The starting design was a nanobody of 119 residues, modelled against the HupH hydrogenase expression protein C-terminal domain-containing protein from Pseudomonadota. All structures and outcomes here are computed predictions, and real binding may differ.

Target sequence: MGCEVSASCGTEIETGNTLPILHEIQHALQRLIKEGETTTIDLRAIPLAPGEEQRLETLLGQGEVKAQVDALGETTIQECGVAGVWLITHFNSEEEILGKFIEVTSMPSILESQHEDIREGVEQLSRLLNQAQ

Starting nanobody: QVQLVESGGGLVQPGGSLRLSCAASGSISSLNLVGWYRQAPGEQRESVASMNSGGSTNYADSVKGRFTISRDNAKNTVALQMNSLKPEDTAVYYCHAARYYSSGPAEYWGQGTQVTVSS

Predicted starting complex, target first:
Amino acid sequence: MGCEVSASCGTEIETGNTLPILHEIQHALQRLIKEGETTTIDLRAIPLAPGEEQRLETLLGQGEVKAQVDALGETTIQECGVAGVWLITHFNSEEEILGKFIEVTSMPSILESQHEDIREGVEQLSRLLNQAQ
Amino acid sequence: QVQLVESGGGLVQPGGSLRLSCAASGSISSLNLVGWYRQAPGEQRESVASMNSGGSTNYADSVKGRFTISRDNAKNTVALQMNSLKPEDTAVYYCHAARYYSSGPAEYWGQGTQVTVSS
């Protein structure tokens, strides 16, 4: 049933994409275990009704790890109730969602310190040690 | 990789109008955020206006009601219509865009265009 004239044109209907996404996550977890392959799913590139997106997140649940990164705006990283599955949400300063991803991995890449930052950290600590003298 | 080039800056009298344009080398439809920043001499760069991919806009309080951001995905451009300009609006204006990945944002900046409001 498509969008009817006035009655359906403002009404969102379910896309049926929640279950296929869960199956893709299952396959991604299998690839992660067997081959070490990480997978990223861009939830904003997939047609989902607002209720379907929330249902997917509810089904995946919440795990034990939550992190926050401040960059251009806030980014939240939440381990789902399924190990190896992570929900990453980017916000602007007005708390609007700019991007939302599922990353299937043992460790989300956004949480790793970059080598360039670590090199600067060595110099930063040297400066701090000099100041403490 | 996206390159941004601004145009439309110049000298205008107080109360006048200017329209800035930003041409992108890549498709702007794939960008999660487009917008304009400005920087006056001795000041920090500040956000002026932004638009997300869904069309929601945000403006600095100092420009609300006077400035309007728009985009044209077919022409691959972002515009800032600036009306009722004040001397305080004098600055270099920068086009800005961001695309978000699970690993974080990728930001793109133009080189800037000067806007001077002076009698």

Residues are numbered sequentially along each chain, without an antibody numbering scheme. In CDR1, N32 and L33 rested against target L98, and N32 also hydrogen-bonded to its backbone. In CDR2, N52 and S56 hydrogen-bonded to target loop residue E96, while N58 lay against target E94. In CDR3, Y100 packed against target L72, H90 and L98, the Y101 backbone hydrogen-bonded to target H90, S102 met target F101, and P105 and E107 leaned on target L72.

Substitutions always refer to the nanobody. Each design was made from, and compared with, the best so far, called the baseline.

## Design 1: S103D

S103D was predicted to be about equivalent to the baseline. This CDR3 serine only grazed target helix residues S109 and I110, and aspartate did the same. The added charge apparently neither gained nor cost much at the edge of the interface, and serine was kept.

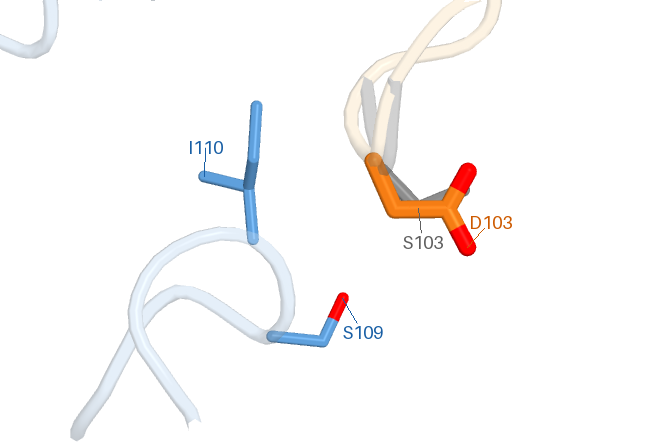
S103D beside target S109 and I110, with the old side chain in gray, the new one in orange and target residues in blue. In every panel, a dashed line is a polar contact in that particular model; some don't hold up in repeat predictions, and the text doesn't count them.

## Design 2: S102Q

For S102Q, the result was a large loss of predicted binding relative to the baseline. The CDR3 serine had sat against F101 on a target strand, whereas the glutamine variant could not be placed reliably. The longer side chain may not have fitted so close to the aromatic ring.

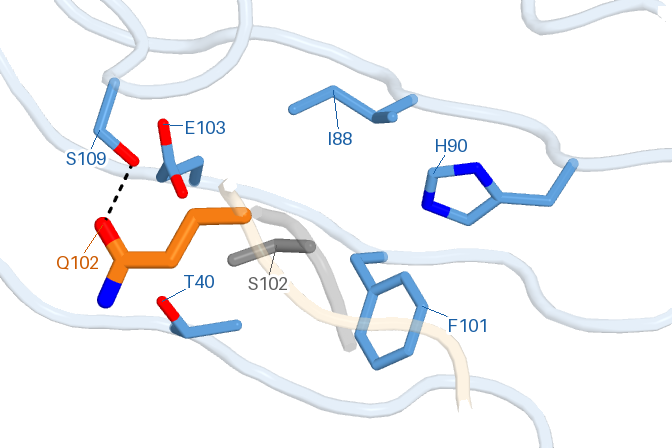
S102Q with target residues including I88, H90 and F101.

## Design 3: N32Y, L33V, S102D, S103Y

In simulations, the variant carrying N32Y, L33V, S102D and S103Y bound far less favorably than the baseline, and its position was uncertain. The CDR1 substitutions altered both of that loop's partners for target L98, while those in CDR3 introduced a charge beside target F101 and a bulky ring near target I110. Their effects could not be separated.

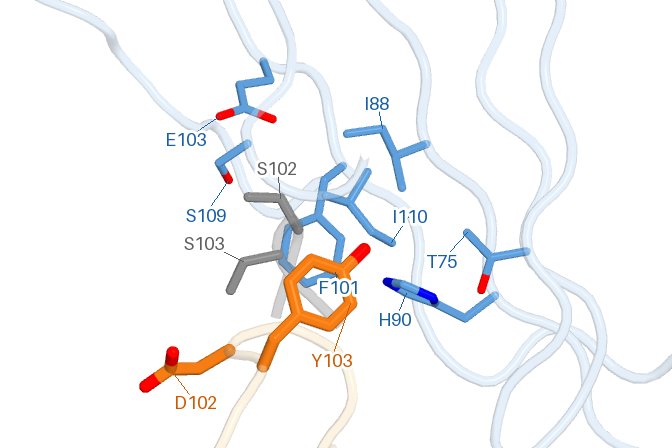
S102D and S103Y laid onto the baseline pose, near target F101, S109 and I110.

## Design 4: S103G

With S103G, the nanobody was predicted to underperform the baseline by a wide margin, and no dependable pose emerged. Serine's faint contact with target S109 and I110 did not explain so large an effect. Since aspartate had been tolerated, the flexibility of glycine, next to the existing G104, may have unsettled CDR3.

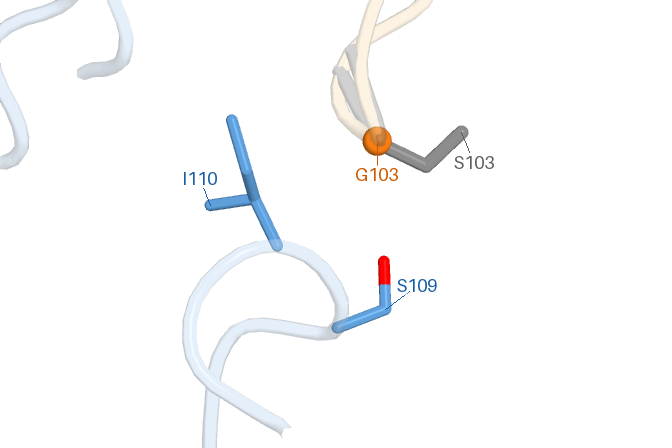
S103G beside target S109 and I110.

## Design 5: L33A

L33A was computed to be weaker than the baseline. The CDR1 leucine had made a hydrophobic contact with target L98, and the alanine variant had no well-defined placement. A methyl group was probably too short to maintain that packing.

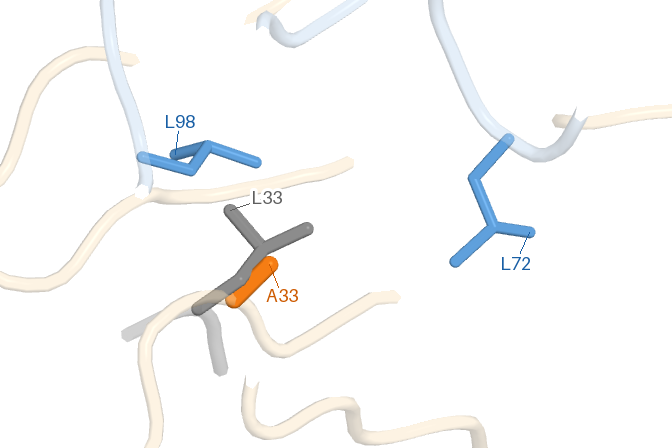
L33A with target L72 and L98.

## Design 6: G104L

Predicted binding of the G104L variant fell far below the baseline, leaving the complex poorly defined. The CDR3 glycine had only brushed target H90 and I110. There may have been no room for leucine, or the loop may have needed backbone angles that glycine adopts most easily.

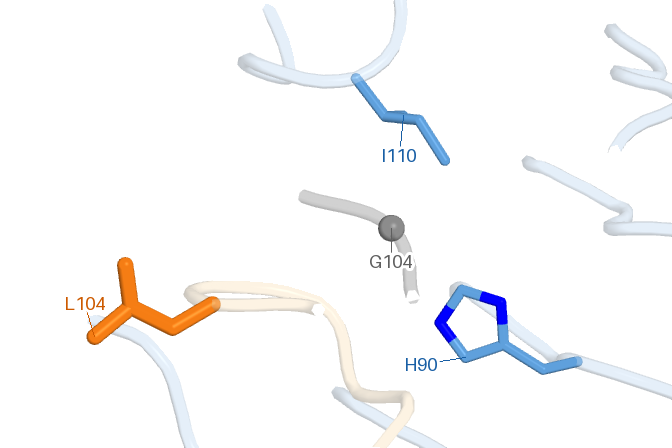
G104L laid onto the baseline pose, near target H90 and I110.

## Design 7: N52K, N58Y, S102V, E107V

The variant combining N52K, N58Y, S102V and E107V bound much less favorably than the baseline in the model, which found no convincing arrangement for it. In CDR2, it replaced the asparagines that hydrogen-bonded to target E96 and lay against target E94. In CDR3, branched valines took over positions facing target F101 and L72. Lysine might have suited the acidic loop, but any benefit was hidden in the combination.

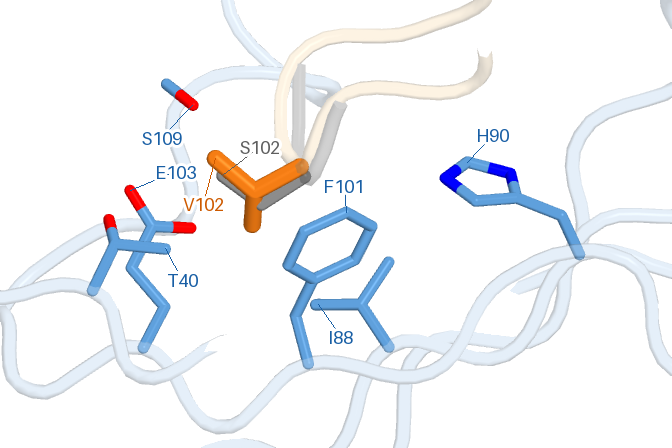
S102V with target residues including I88, H90 and F101.

## Design 8: S56R, Y100L, S102A, A106Q

With S56R, Y100L, S102A and A106Q, the nanobody was predicted to outperform the baseline. In CDR2, R56 replaced the serine's hydrogen bond to target E96 with packing and a salt bridge, as suits a long, positive side chain facing a carboxylate. In CDR3, L100 kept the tyrosine's contacts with target H90 and L98 but exchanged target L72 for F101, placing an aliphatic group on a largely hydrophobic strand surface. A102 still packed against target F101, and position 106 made no lasting contact before or after.

Elsewhere, N58 gained a hydrogen bond to target E96, and nanobody A98 met target L72. N32 lost its hydrogen bond and packing with target L98, and N52 lost its bond to target E96. The salt bridge and revised packing were plausible sources of the gain, though no substitution was isolated. All four were carried into the new baseline.

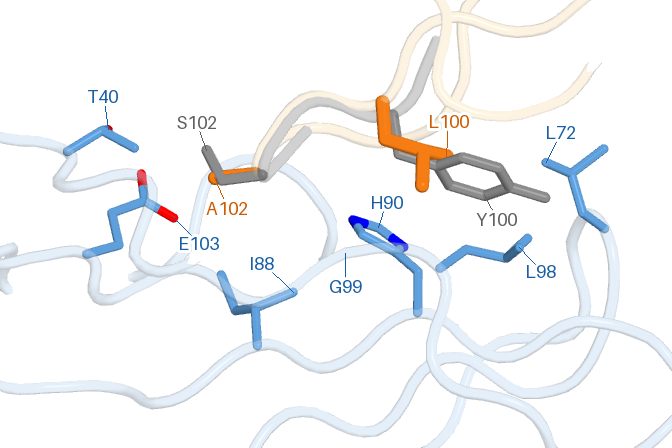
Y100L and S102A with target residues including L72, H90 and L98.

## Design 9: R56E, L100F, Y101W, A102L

R56E, L100F, Y101W and A102L together were predicted to be far weaker than the new baseline, with no trustworthy pose. Glutamate at 56 turned the salt-bridge partner of target E96 into a like charge. The other substitutions enlarged consecutive CDR3 residues along target H90, L98 and F101. Repulsion, crowding or both could have been responsible.

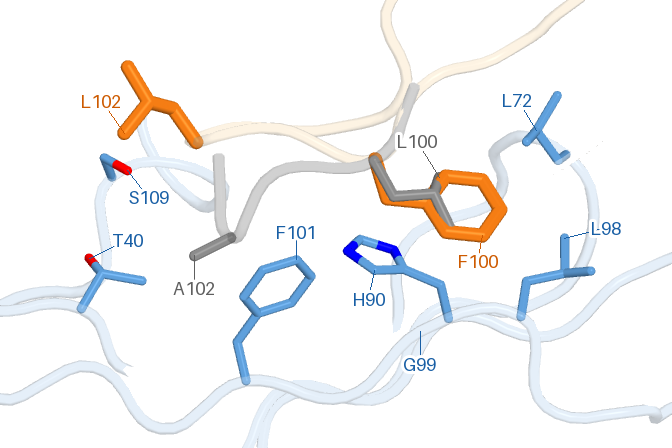
A102L and L100F laid onto the baseline pose, near target H90, L98 and F101.

## Design 10: R56I, H96Y, A102P, S103K

For R56I, H96Y, A102P and S103K, the result was a steep drop in computed binding from the baseline, and the placement was unresolved. Isoleucine could not form a salt bridge with target E96, and proline would constrain the CDR3 backbone beside target F101. Nanobody H96 and S103 had been marginal contacts, near target L72 and the S109–I110 pair respectively, but their replacements could also have contributed.

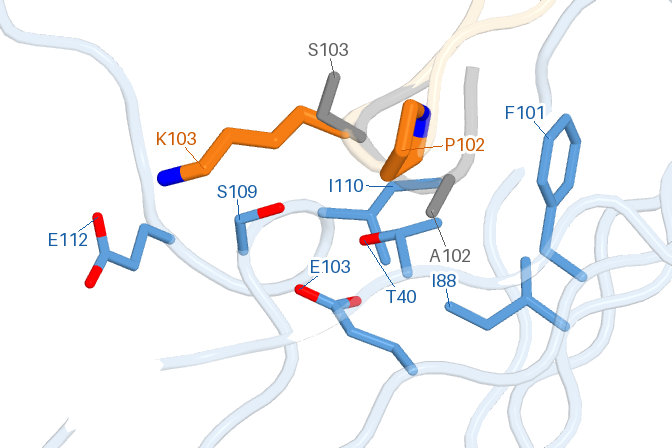
A102P and S103K laid onto the baseline pose, near target F101, S109 and I110.

## Design 11: Y101I

In simulations, the Y101I variant bound far less favorably than the baseline and lacked a reliable pose. The tyrosine had hydrogen-bonded to target H90 through its backbone, which isoleucine retains, so the contacts alone did not explain the loss. The ring may have supported the shape of CDR3, or isoleucine's branching may have shifted the backbone.

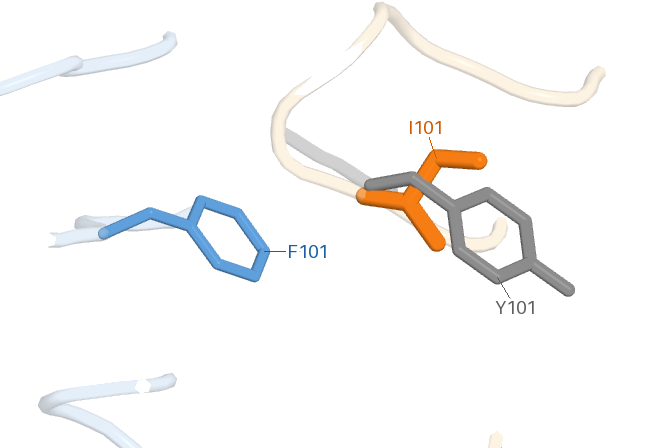
Y101I beside target F101.

## Design 12: L33D, A102E, S103T, G104R

With L33D, A102E, S103T and G104R, the nanobody was predicted to underperform the baseline severely, and could not be positioned with confidence. Carboxylates replaced the nonpolar partners of target L98 and F101, where burying a charge would probably be costly. Arginine also added bulk at the glycine near target H90 and I110. The milder S103T could not be judged separately.

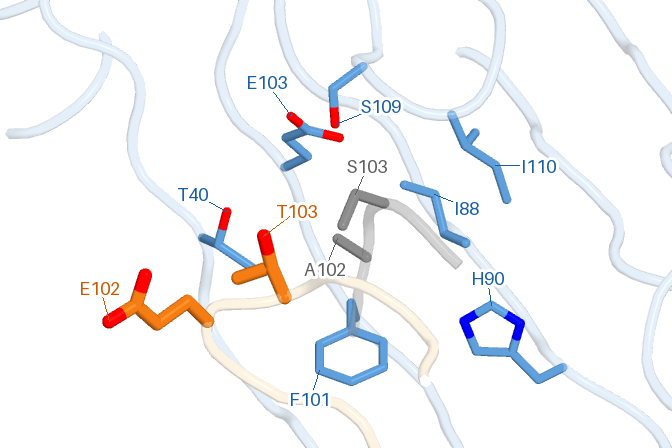
S103T and A102E laid onto the baseline pose, near target F101, S109 and I110.

## Design 13: G54D

G54D was predicted to be stronger than the baseline. Neither glycine nor aspartate at this CDR2 position held a persistent contact with the target. However, N52 regained its hydrogen bond to target E96 and formed another to target N92, while N32 recovered its bond to the backbone of target L98. The effect therefore seemed indirect, perhaps because aspartate steadied the CDR2 turn. G54D was carried into the baseline.

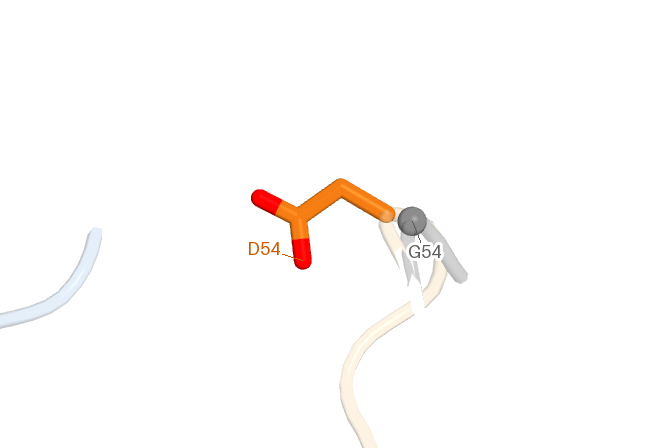
G54D, with no target residue close enough to be drawn.

## Design 14: S30D, N32F, L100R, E107Y

The combination of S30D, N32F, L100R and E107Y gave a large predicted loss relative to the updated baseline, with no settled binding mode. Phenylalanine lacked the amide of N32, which had bonded to the backbone of target L98, and arginine brought a charge to the patch of target H90, L98 and F101. Either seemed a likely cost. E107 had rested on target L72, while S30 in CDR1 had no stable contact.

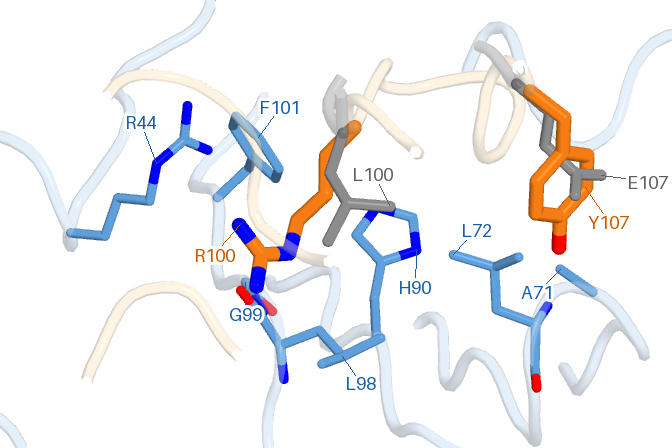
L100R and E107Y laid onto the baseline pose, near target L72, H90, L98 and F101.

## Design 15: N32A, R56K, L100T, S103I

The variant with N32A, R56K, L100T and S103I bound much less favorably than the baseline in the model, and its orientation was doubtful. Lysine preserved the positive charge facing target E96. Alanine, however, could offer no side-chain hydrogen bond to target L98, and threonine presented less hydrophobic surface to the strands than leucine. Isoleucine added bulk near target I110, and no single cause could be assigned.

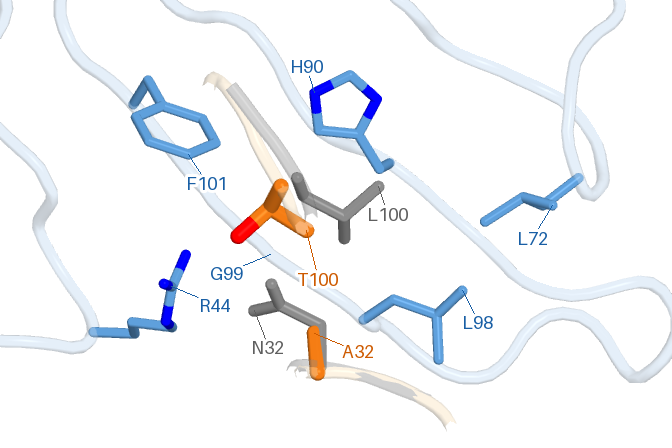
L100T and N32A laid onto the baseline pose, near target H90, L98 and F101.

## Design 16: S30R, R56N, N58Y, G104F

With S30R, R56N, N58Y and G104F, predicted performance fell well short of the baseline, and no clear pose was found. The CDR2 substitutions removed the charge that paired with target E96 and the amide that hydrogen-bonded to it while lying against target E94. Phenylalanine replaced the glycine where leucine alone had been costly. S30R altered a position without regular target contact.

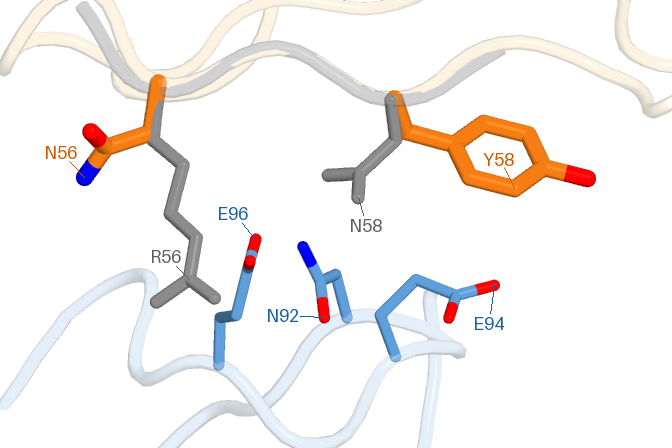
N58Y and R56N laid onto the baseline pose, near target N92, E94 and E96.

## Design 17: R56F, L100I, G104F, E107D

R56F, L100I, G104F and E107D together were computed to be far weaker than the baseline, with an uncertain placement. L100I and E107D were chemically conservative, though they reshaped side chains facing the target strands and target L72. Losing the salt bridge to target E96 and putting a ring at position 104 seemed likelier causes.

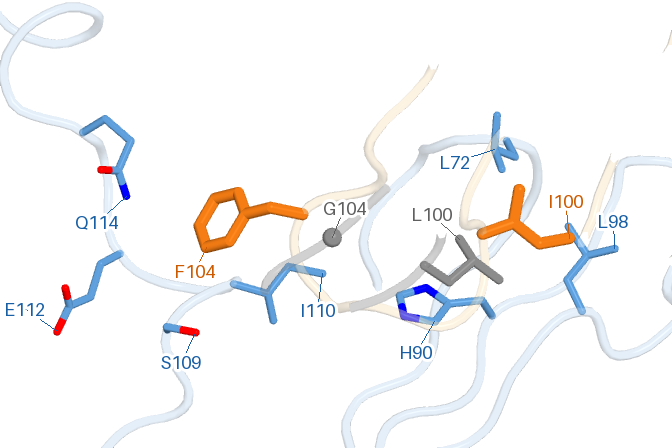
L100I and G104F laid onto the baseline pose, near target H90, L98 and I110.

## Design 18: S30A, N32Q, L33R, G104S

For S30A, N32Q, L33R and G104S, the result was a heavy loss of predicted binding against the baseline, again without a dependable pose. Glutamine lengthened the side chain that bonded to the backbone of target L98, and arginine replaced that residue's hydrophobic partner. S30 had no lasting contact to lose. With these changes present, it remained unclear whether position 104 could accept even serine.

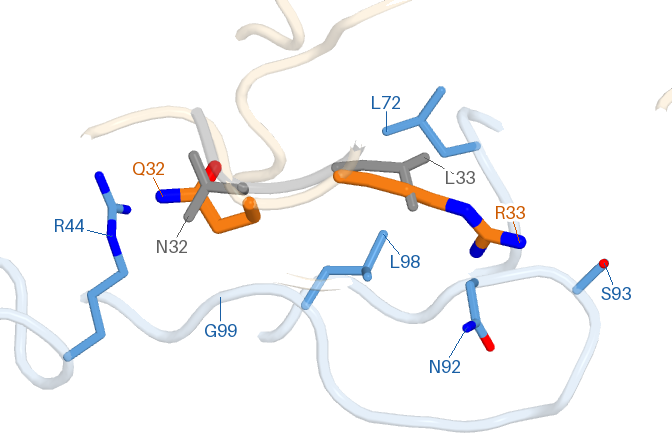
L33R and N32Q laid onto the baseline pose, near target L72, N92 and L98.

## The resulting design

The best design overall was design 13, carrying G54D, S56R, Y100L, S102A and A106Q. It was predicted to bind far better than the start, although its interface was modelled with only moderate confidence.

Final nanobody: QVQLVESGGGLVQPGGSLRLSCAASGSISSLNLVGWYRQAPGEQRESVASMNSDGRTNYADSVKGRFTISRDNAKNTVALQMNSLKPEDTAVYYCHAARLYASGPQEYWGQGTQVTVSS

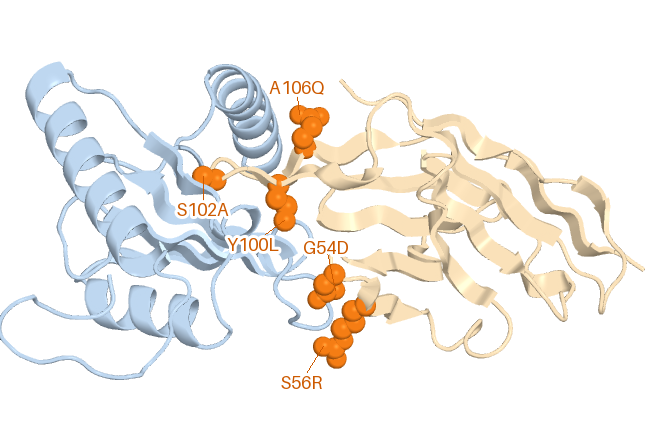
The final complex, with the target in pale blue, the nanobody in pale orange and side chains that differ from the start as orange spheres.

The predictions favored a binder that covered the target's strands with compact nonpolar groups and met its acidic loop with polar ones. On the strands, this meant L33 against target L98, L100 across target H90, L98 and F101, and a small residue such as alanine at 102 against target F101. N32 and the Y101 backbone supplied hydrogen bonds to target L98 and H90. At the loop, N52, R56 and N58 converged on target E96 and also reached target N92 and E94, with D54 apparently helping indirectly. P105 lay against target A71 and L72, and E107 against target L72.

Single substitutions argued against shortening L33, putting glutamine at 102 or leucine at 104, and replacing Y101 with isoleucine. Position 103 accepted aspartate but not glycine. Less directly, the combined designs suggested avoiding charges against the hydrophobic strand surface, added bulk along CDR3, and loss of the positive charge facing target E96.